# Tuning an antibody against a Marinomonas Hpt domain

The target, an Hpt domain-containing protein from Marinomonas: MEEQENLIFDKASFHSRMGHNVQLISIVSKEFVKEASVQLEELKAISETGNRLDISRQAHKLKGSSAEVAGNRMQNVAFSLEQSAKRPESEVSQDTLIEKVVLLEQAFLELKKEIEQNA

The starting antibody Fv: VH: EVQLQQPGPVLVKPGPSVKISCKASGFTFTDDYLHWVKQSHGKSLEWIGLVDAEFGEAYYNQQFKGKATLTVDTSSSTAYMDLNSLTSEDSAVYYCTRDDLSDGDLDVWGTGTTVTVSS VL: QIVLTQSPALMAASPGEKVTITCSVSSSSISIPIHWYQQKSETSPKPWIYGTSNLASGVPVRFSGSGSGTSYSLTISSMEAEDAATYYCQQAKHTPETFGGGTKLEIK

A model of the two together, with the target as the first chain:
Amino acid sequence: MEEQENLIFDKASFHSRMGHNVQLISIVSKEFVKEASVQLEELKAISETGNRLDISRQAHKLKGSSAEVAGNRMQNVAFSLEQSAKRPESEVSQDTLIEKVVLLEQAFLELKKEIEQNA
Amino acid sequence: EVQLQQPGPVLVKPGPSVKISCKASGFTFTDDYLHWVKQSHGKSLEWIGLVDAEFGEAYYNQQFKGKATLTVDTSSSTAYMDLNSLTSEDSAVYYCTRDDLSDGDLDVWGTGTTVTVSS
Amino acid sequence: QIVLTQSPALMAASPGEKVTITCSVSSSSISIPIHWYQQKSETSPKPWIYGTSNLASGVPVRFSGSGSGTSYSLTISSMEAEDAATYYCQQAKHTPETFGGGTKLEIK
């Protein structure tokens, strides 16, 4: 896997997408942290139900949110969770899905820290 | 313009099945989930299930498992719902709807198909 | 499954009155997005409010949505005759997706 594709925060890519507009970067960054925090709380509640469709739908949303801020590592974990939840339990256990939810929250906290230090 | 077109009213006898179409236009059919919703006279809306328009994978409300079958034909951008073993309790308006993978709101509604099962 | 209970089931309002319709969520320690649909006689439901508080395209600004936890509402600041309809709340975060029983709003 290429190092660029697994960066916690691809600041250069994010700033370029925003046209280096400082105000837009600040707005998008703050909205991401707020929205992703809510989405993760929802995902944790969903994961307790064991409903794999609901897990996959929420992971897809987190994948999109992380992509908006070039949070490549978080995006990759969200994609992995999304795809794993689409698999039957005989191939990917519920415990494995829970582990990936934990990894996704960790990836978010890393991304949040990077955004707050570098945005 | 974004549209989901359904056939007009149908009158059917108890026992056999009916297949209702939902023709999509004005958006990329495979990007979304297509949902089906039942509205019986004088009653609220009931969620039947959804289908992943790209892969044809269907998910059902338990109340409708064995009653409804959801399919897609990506080449014609058309979703289908088959209702089997028809009884008078199946008489209702049936809607297909679009979920564009945001908060799960149903942002486009089909024109509705009234199914009347003669007694 | 999550049960949505709408209140009242039926109400009437005069032009200019403030209208509030509520949607109670059966159980959740965490807020979920609540969507609202307007349905008039013999027509498909129309998206009205999504994500609890966002107005759908073309919805008059006299409408608003709010709520958190287990209590959500749709408010009309000043009733107009065209607002007479049935309003449904919906949650889609936890399948099976569920709708409230509806509130029929009539004009006096």
């Amino acid at each position: 896997m290429e190092e660029q594709e697994n960066l916690i925060f691809d600041k250069a890519s994010f700033h370029s997408r925003m046209g280096h507009n400082v105000q837009l970067i600040s707005i998008v960054s703050k909205e991401f942290v707020k929205e992703a925090s809510v989405q993760l709380e929802e995902l944790k509640a969903i994961s307790e139900t064991g409903n794999r469709l609901d897990i996959s739908r929420q992971a897809h949303k987190l994948k999109g949110s992380s992509a908006e801020v070039a949070g490549n590592r978080m995006q990759n974990v969200a994609f992995s969770l999304e795809q794993s939840a689409k698999r039957p339990e005989s191939e990917v256990s519920q415990d494995t899905l829970i582990e990936k939810v934990v990894l996704l929250e960790q990836a978010f906290l890393e991304l949040k820290k990077e955004i707050e230090q570098n945005a | 313009e974004v549209q989901l077109q359904q056939p007009g009213p149908v009158l059917v006898k108890p026992g056999p099945s009916v297949k209702i179409s939902c023709k999509a236009s004005g958006f990329t059919f495979t990007d979304d989930y297509l949902h089906w919703v039942k509205q019986s006279h004088g009653k609220s809306l009931e969620w039947i299930g959804l289908v992943d328009a790209e892969f044809g994978e269907a998910y059902y409300n338990q109340q409708f498992k064995g009653k409804a079958t959801l399919t897609v034909d990506t080449s014609s951008s058309t979703a289908y719902m088959d209702l089997n073993s028809l009884t008078s309790e199946d008489s209702a308006v049936y809607y297909c709807t679009r979920d564009d993978l945001s908060d799960g709101d149903l942002d486009v509604w089909g024109t509705g198909t009234t199914v009347t099962v003669s007694s | 499954q999550i049960v949505l209970t709408q209140s009242p089931a039926l109400m009437a309002a005069s032009p200019g009155e403030k209208v509030t319709i509520t949607c109670s969520v059966s159980s959740s320690s965490i807020s979920i997005p609540i969507h609202w649909y307007q349905q008039k006689s013999e027509t498909s439901p129309k998206p009205w409010i999504y994500g609890t508080s966002n107005l759908a395209s073309g919805v008059p600004v006299r409408f608003s949505g709010s709520g958190s936890g287990t209590s959500y509402s749709l408010t009309i600041s000043s009733m107009e005759a065209e607002d007479a309809a049935t309003y449904y709340c919906q949650q889609a975060k936890h399948t099976p997706e569920t709708f409230g029983g509806g509130t029929k709003l009539e004009i006096k």

The site was largely helical, with hydrophobic I46 and L53 among charged residues such as E42, D54, R57 and K61. Antibody residues carry H: (heavy chain) or L: (light chain), target residues have no prefix, and numbering is sequential along each chain. All structures and binding effects here were computed, not measured, and may be mistaken.

## Trial 1: H:Y59M and L:A92Y

These replacements were predicted to weaken binding greatly. H:Y59 in CDR-H2 had rested against L53, and L:A92 in CDR-L3 had grazed R57. Losing one ring or crowding in another may have hurt, but the variant had no reliable pose to inspect.

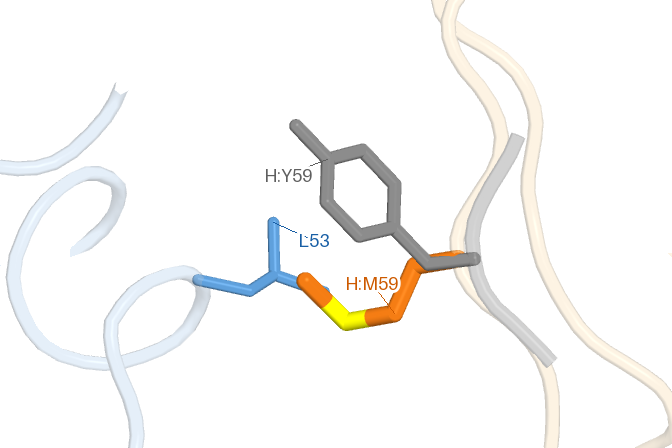
H:Y59M near L53, overlaid on the earlier pose, with the old side chain gray, the new orange and target residues blue. Only one of the repeated predictions is pictured each time, with dashes for its possible hydrogen bonds; the text follows the consensus of the predictions, so the two can differ.

## Trial 2: H:D103S and L:K93E

Predicted affinity was far lower, and no dependable pose emerged. H:D103 in CDR-H3 had formed a salt bridge with K61, and L:K93 another with E42. Both charge pairings were removed, and the new glutamate might also have repelled E42.

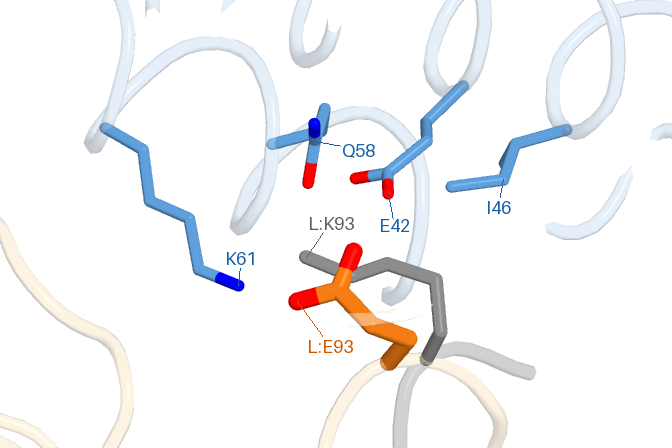
L:K93E with E42, I46, Q58 and K61.

## Trial 3: H:Y33F and H:D103Y

The modelled interface deteriorated sharply, leaving the pose uncertain. H:Y33 in CDR-H1, which had lain against R57, lost its hydroxyl, while a bulky ring replaced the acid paired with K61. Either could have been responsible.

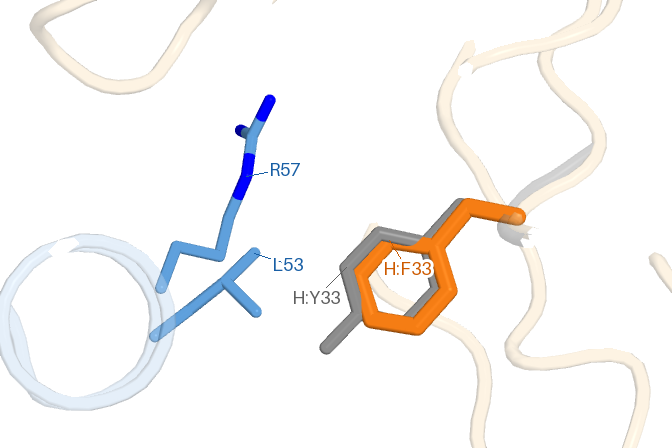
H:Y33F near L53 and R57, overlaid on the earlier pose.

## Trial 4: H:Y33F and H:L50F

This pair was predicted to weaken binding severely, with no trustworthy pose. H:L50 in CDR-H2 had only brushed L53 and R57, yet may have lacked room for a ring. The recurrence of H:Y33F cast suspicion on removing the hydroxyl, though it was never tested alone.

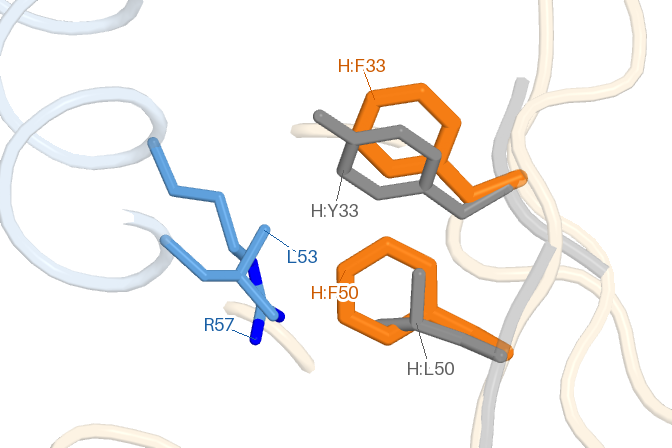
H:Y33F and H:L50F near L53 and R57, overlaid on the earlier pose.

## Trial 5: H:G104N

Predicted affinity was higher, making this the best design so far. The CDR-H3 glycine had skimmed R57, but the asparagine made no consistent target contact, and the salt bridge from H:D103 to K61 disappeared. The contacts did not explain the gain; replacing a flexible glycine may have steadied the loop.

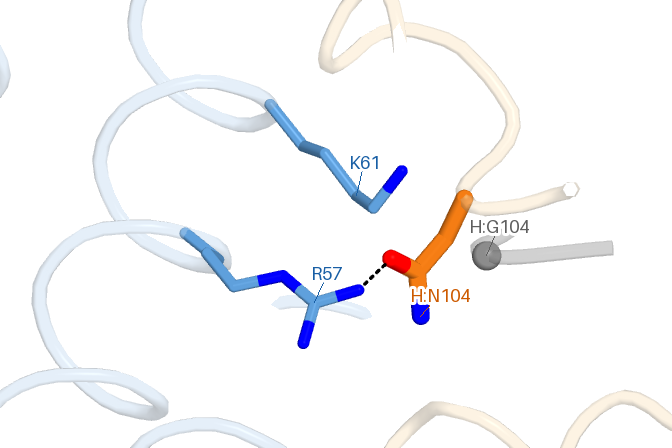
H:G104N with R57 and K61.

## Trial 6: L:H94R and L:E97D

With these CDR-L3 replacements, the modelled interface deteriorated. L:H94 had sat against I46, whereas arginine only brushed A45, I46, T49 and D54. L:D97 kept the salt bridge to R57, but L:T95 lost its hydrogen bond to N51 and its packing against D54.

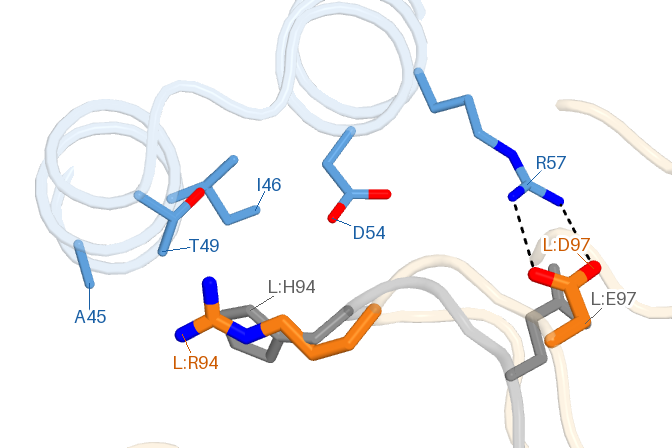
L:H94R and L:E97D with A45, I46, T49, D54 and R57.

## Trial 7: L:E97D

Alone, this replacement was predicted to weaken binding. The R57 salt bridge survived, but H:Y33 lost its packing with R57, and both L:K93 and L:H94 lost theirs with I46. Aspartate is one carbon shorter than glutamate, so keeping the bridge may have shifted the neighbouring contacts.

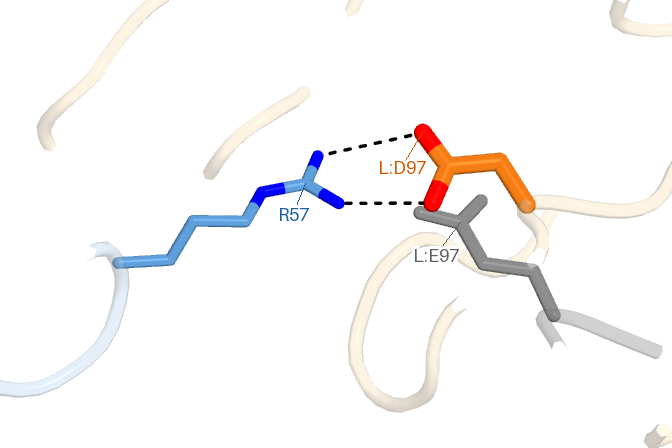
L:E97D with R57.

## Trial 8: L:H94R

Predicted affinity was lower with this replacement alone. Arginine did lie against I46, but L:T95 lost the same N51 and D54 contacts as in trial 6. The compact histidine ring probably fitted this stretch of loop better.

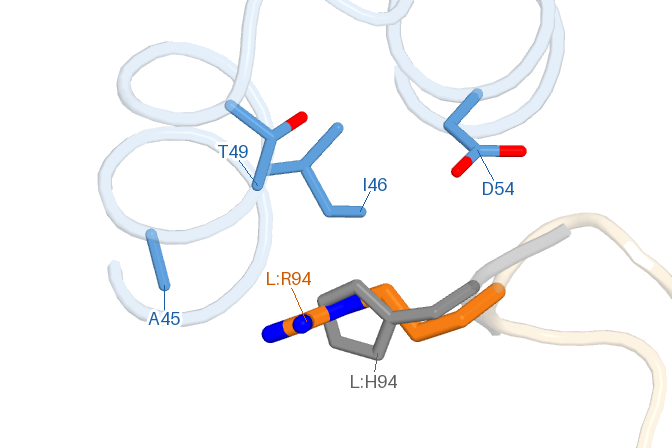
L:H94R with A45, I46, T49 and D54.

## Trial 9: H:Y59K

The modelled interface deteriorated drastically, and no reliable pose remained. This single replacement isolated the tyrosine beside L53. A flexible, charged lysine was probably a poor substitute for a broad ring against that hydrophobic side chain.

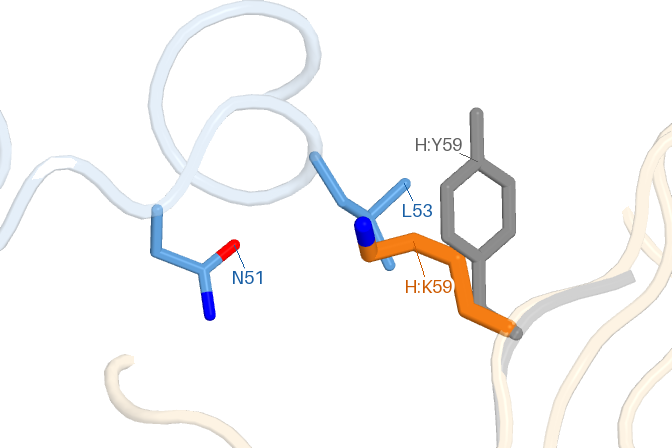
H:Y59K near N51 and L53, overlaid on the earlier pose.

## Trial 10: L:I30V

Predicted affinity was essentially unchanged, and the replacement was not kept. The CDR-L1 isoleucine had touched E41, E42 and A45, while the smaller valine made no lasting contact. That packing apparently contributed little.

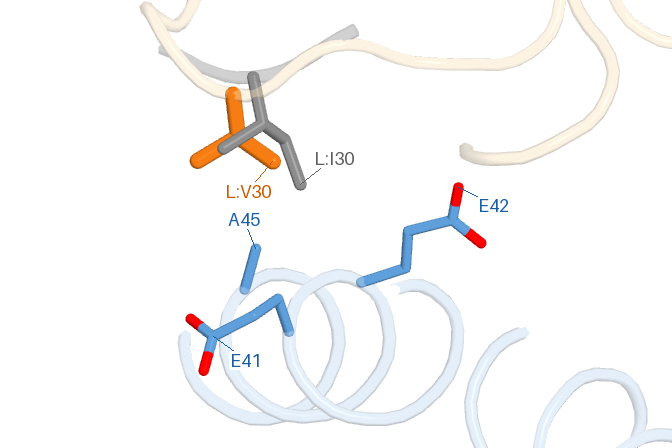
L:I30V with E41, E42 and A45.

## Trial 11: H:L50I and L:A92Q

Together these were predicted to weaken binding greatly. H:L50 had by now settled against L53, and L:A92 lay at the edge of R57. Altered branching or added bulk could have disturbed the fit, but the pose was too uncertain to tell.

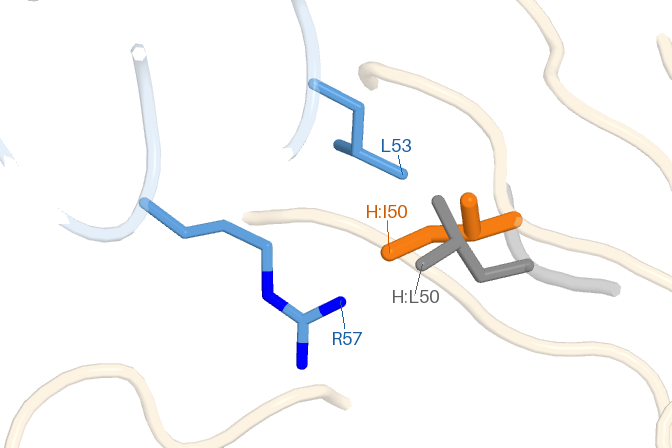
H:L50I with L53 and R57.

## Trial 12: L:K93Q and L:E97D

The modelled interface improved, and both replacements joined the best design so far. Glutamine gave up lysine's salt bridge to E42 and hydrogen bond to Q58, but hydrogen-bonded to E42 and K61 and stayed against E42 and I46. L:D97 still paired with R57. H:N104 gained packing with R57 and a hydrogen bond to K61, while L:T95 lost its N51 bond and D54 packing.

Since L:E97D alone had been unfavorable, glutamine probably drove the gain or made aspartate acceptable. A neutral amide may suit a position between opposite charges.

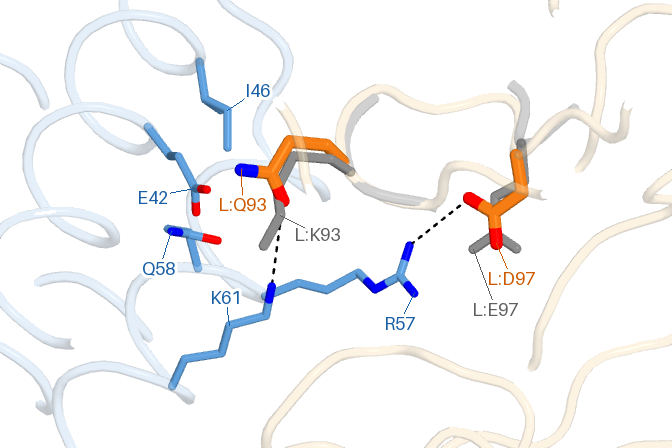
L:K93Q and L:E97D with E42, I46, R57, Q58 and K61.

## Trial 13: H:F55R and H:S102D

These replacements were predicted to strengthen binding, and both were carried forward. H:F55 in CDR-H2 had made no stable contact, whereas arginine lay along K86 and hydrogen-bonded to its backbone. H:S102 had grazed Q39 and K61; aspartate grazed only K61. The new bond or a mild attraction to K61 may have helped, but neither was isolated.

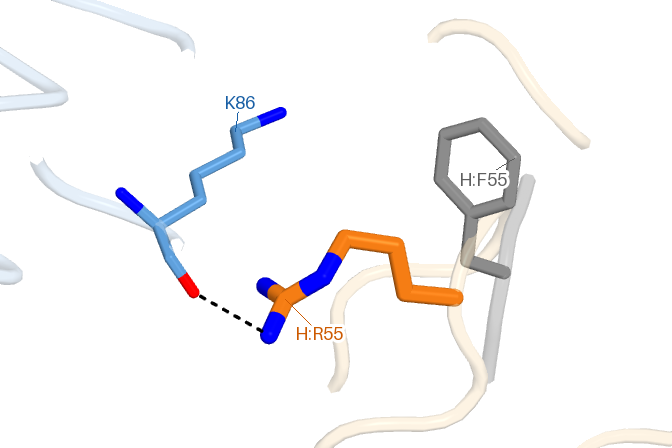
H:F55R with K86.

## Trial 14: H:R55E and L:Q93R

Predicted affinity was much lower. H:E55 lost the backbone bond to K86 and merely skimmed Q83 and K86. L:R93 formed a salt bridge with E42 and remained against I46, but brought positive charge close to K61. Repulsion there may have contributed, although the two effects could not be separated.

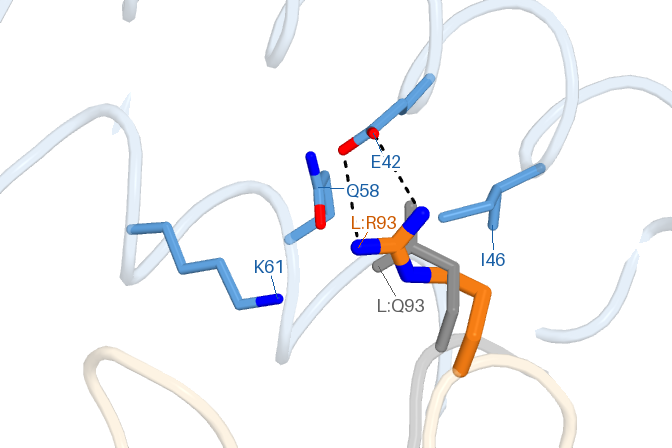
L:Q93R with E42, I46, Q58 and K61.

## Trial 15: H:R55G and H:D102N

The modelled interface was about as good as before, and neither replacement was kept. Glycine lost the K86 contacts, while asparagine brushed K61 as aspartate had. Unless the changes offset each other, neither the arginine's bond nor the aspartate's charge was essential.

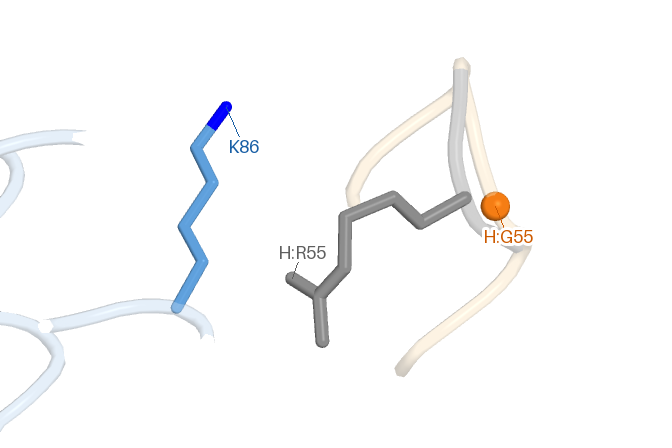
H:R55G with K86.

## The resulting design

The best design overall came from trial 13: VH: EVQLQQPGPVLVKPGPSVKISCKASGFTFTDDYLHWVKQSHGKSLEWIGLVDAERGEAYYNQQFKGKATLTVDTSSSTAYMDLNSLTSEDSAVYYCTRDDLDDNDLDVWGTGTTVTVSS VL: QIVLTQSPALMAASPGEKVTITCSVSSSSISIPIHWYQQKSETSPKPWIYGTSNLASGVPVRFSGSGSGTSYSLTISSMEAEDAATYYCQQAQHTPDTFGGGTKLEIK

It carried H:F55R, H:S102D, H:G104N, L:K93Q and L:E97D, with a confidently modelled interface and far higher predicted affinity than the start.

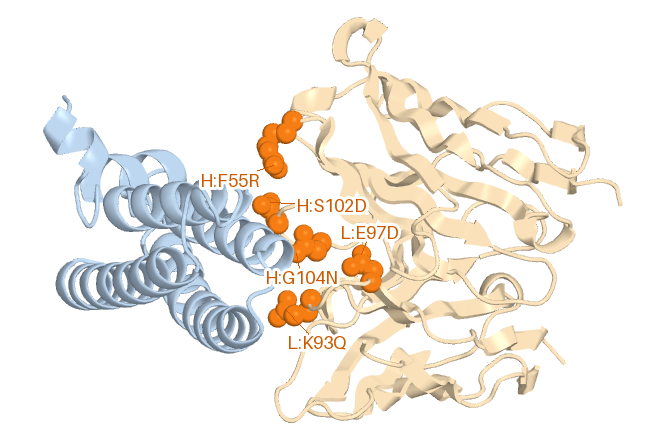
The final complex, with the target pale blue, the binder pale orange and side chains that differ from the start as orange spheres.

## What this target wants

The predictions favored aromatic and hydrophobic cover for L53 from H:Y33, H:L50 and H:Y59, with the clearest evidence for tyrosine at H:59. R57 was held by two acids, H:D99 and L:D97, along with H:Y33 and the backbone of L:A92. Nearby, H:L101 rested against H60 and the small, polar L:T95 hydrogen-bonded to D54.

Neutral amides were favored around E42 and K61, at L:93 and H:104, and histidine was preferred to arginine at L:94 beside I46. K86 paired with H:D52 and touched H:R55, though that arginine appeared dispensable, as did the packing from L:I30.

The predictions argued against lysine at H:59 and against shortening L:E97 without L:K93Q. Less certainly, because these changes came only in pairs, they discouraged replacing H:Y33 or H:L50, enlarging L:A92, or putting glutamate or arginine at L:93.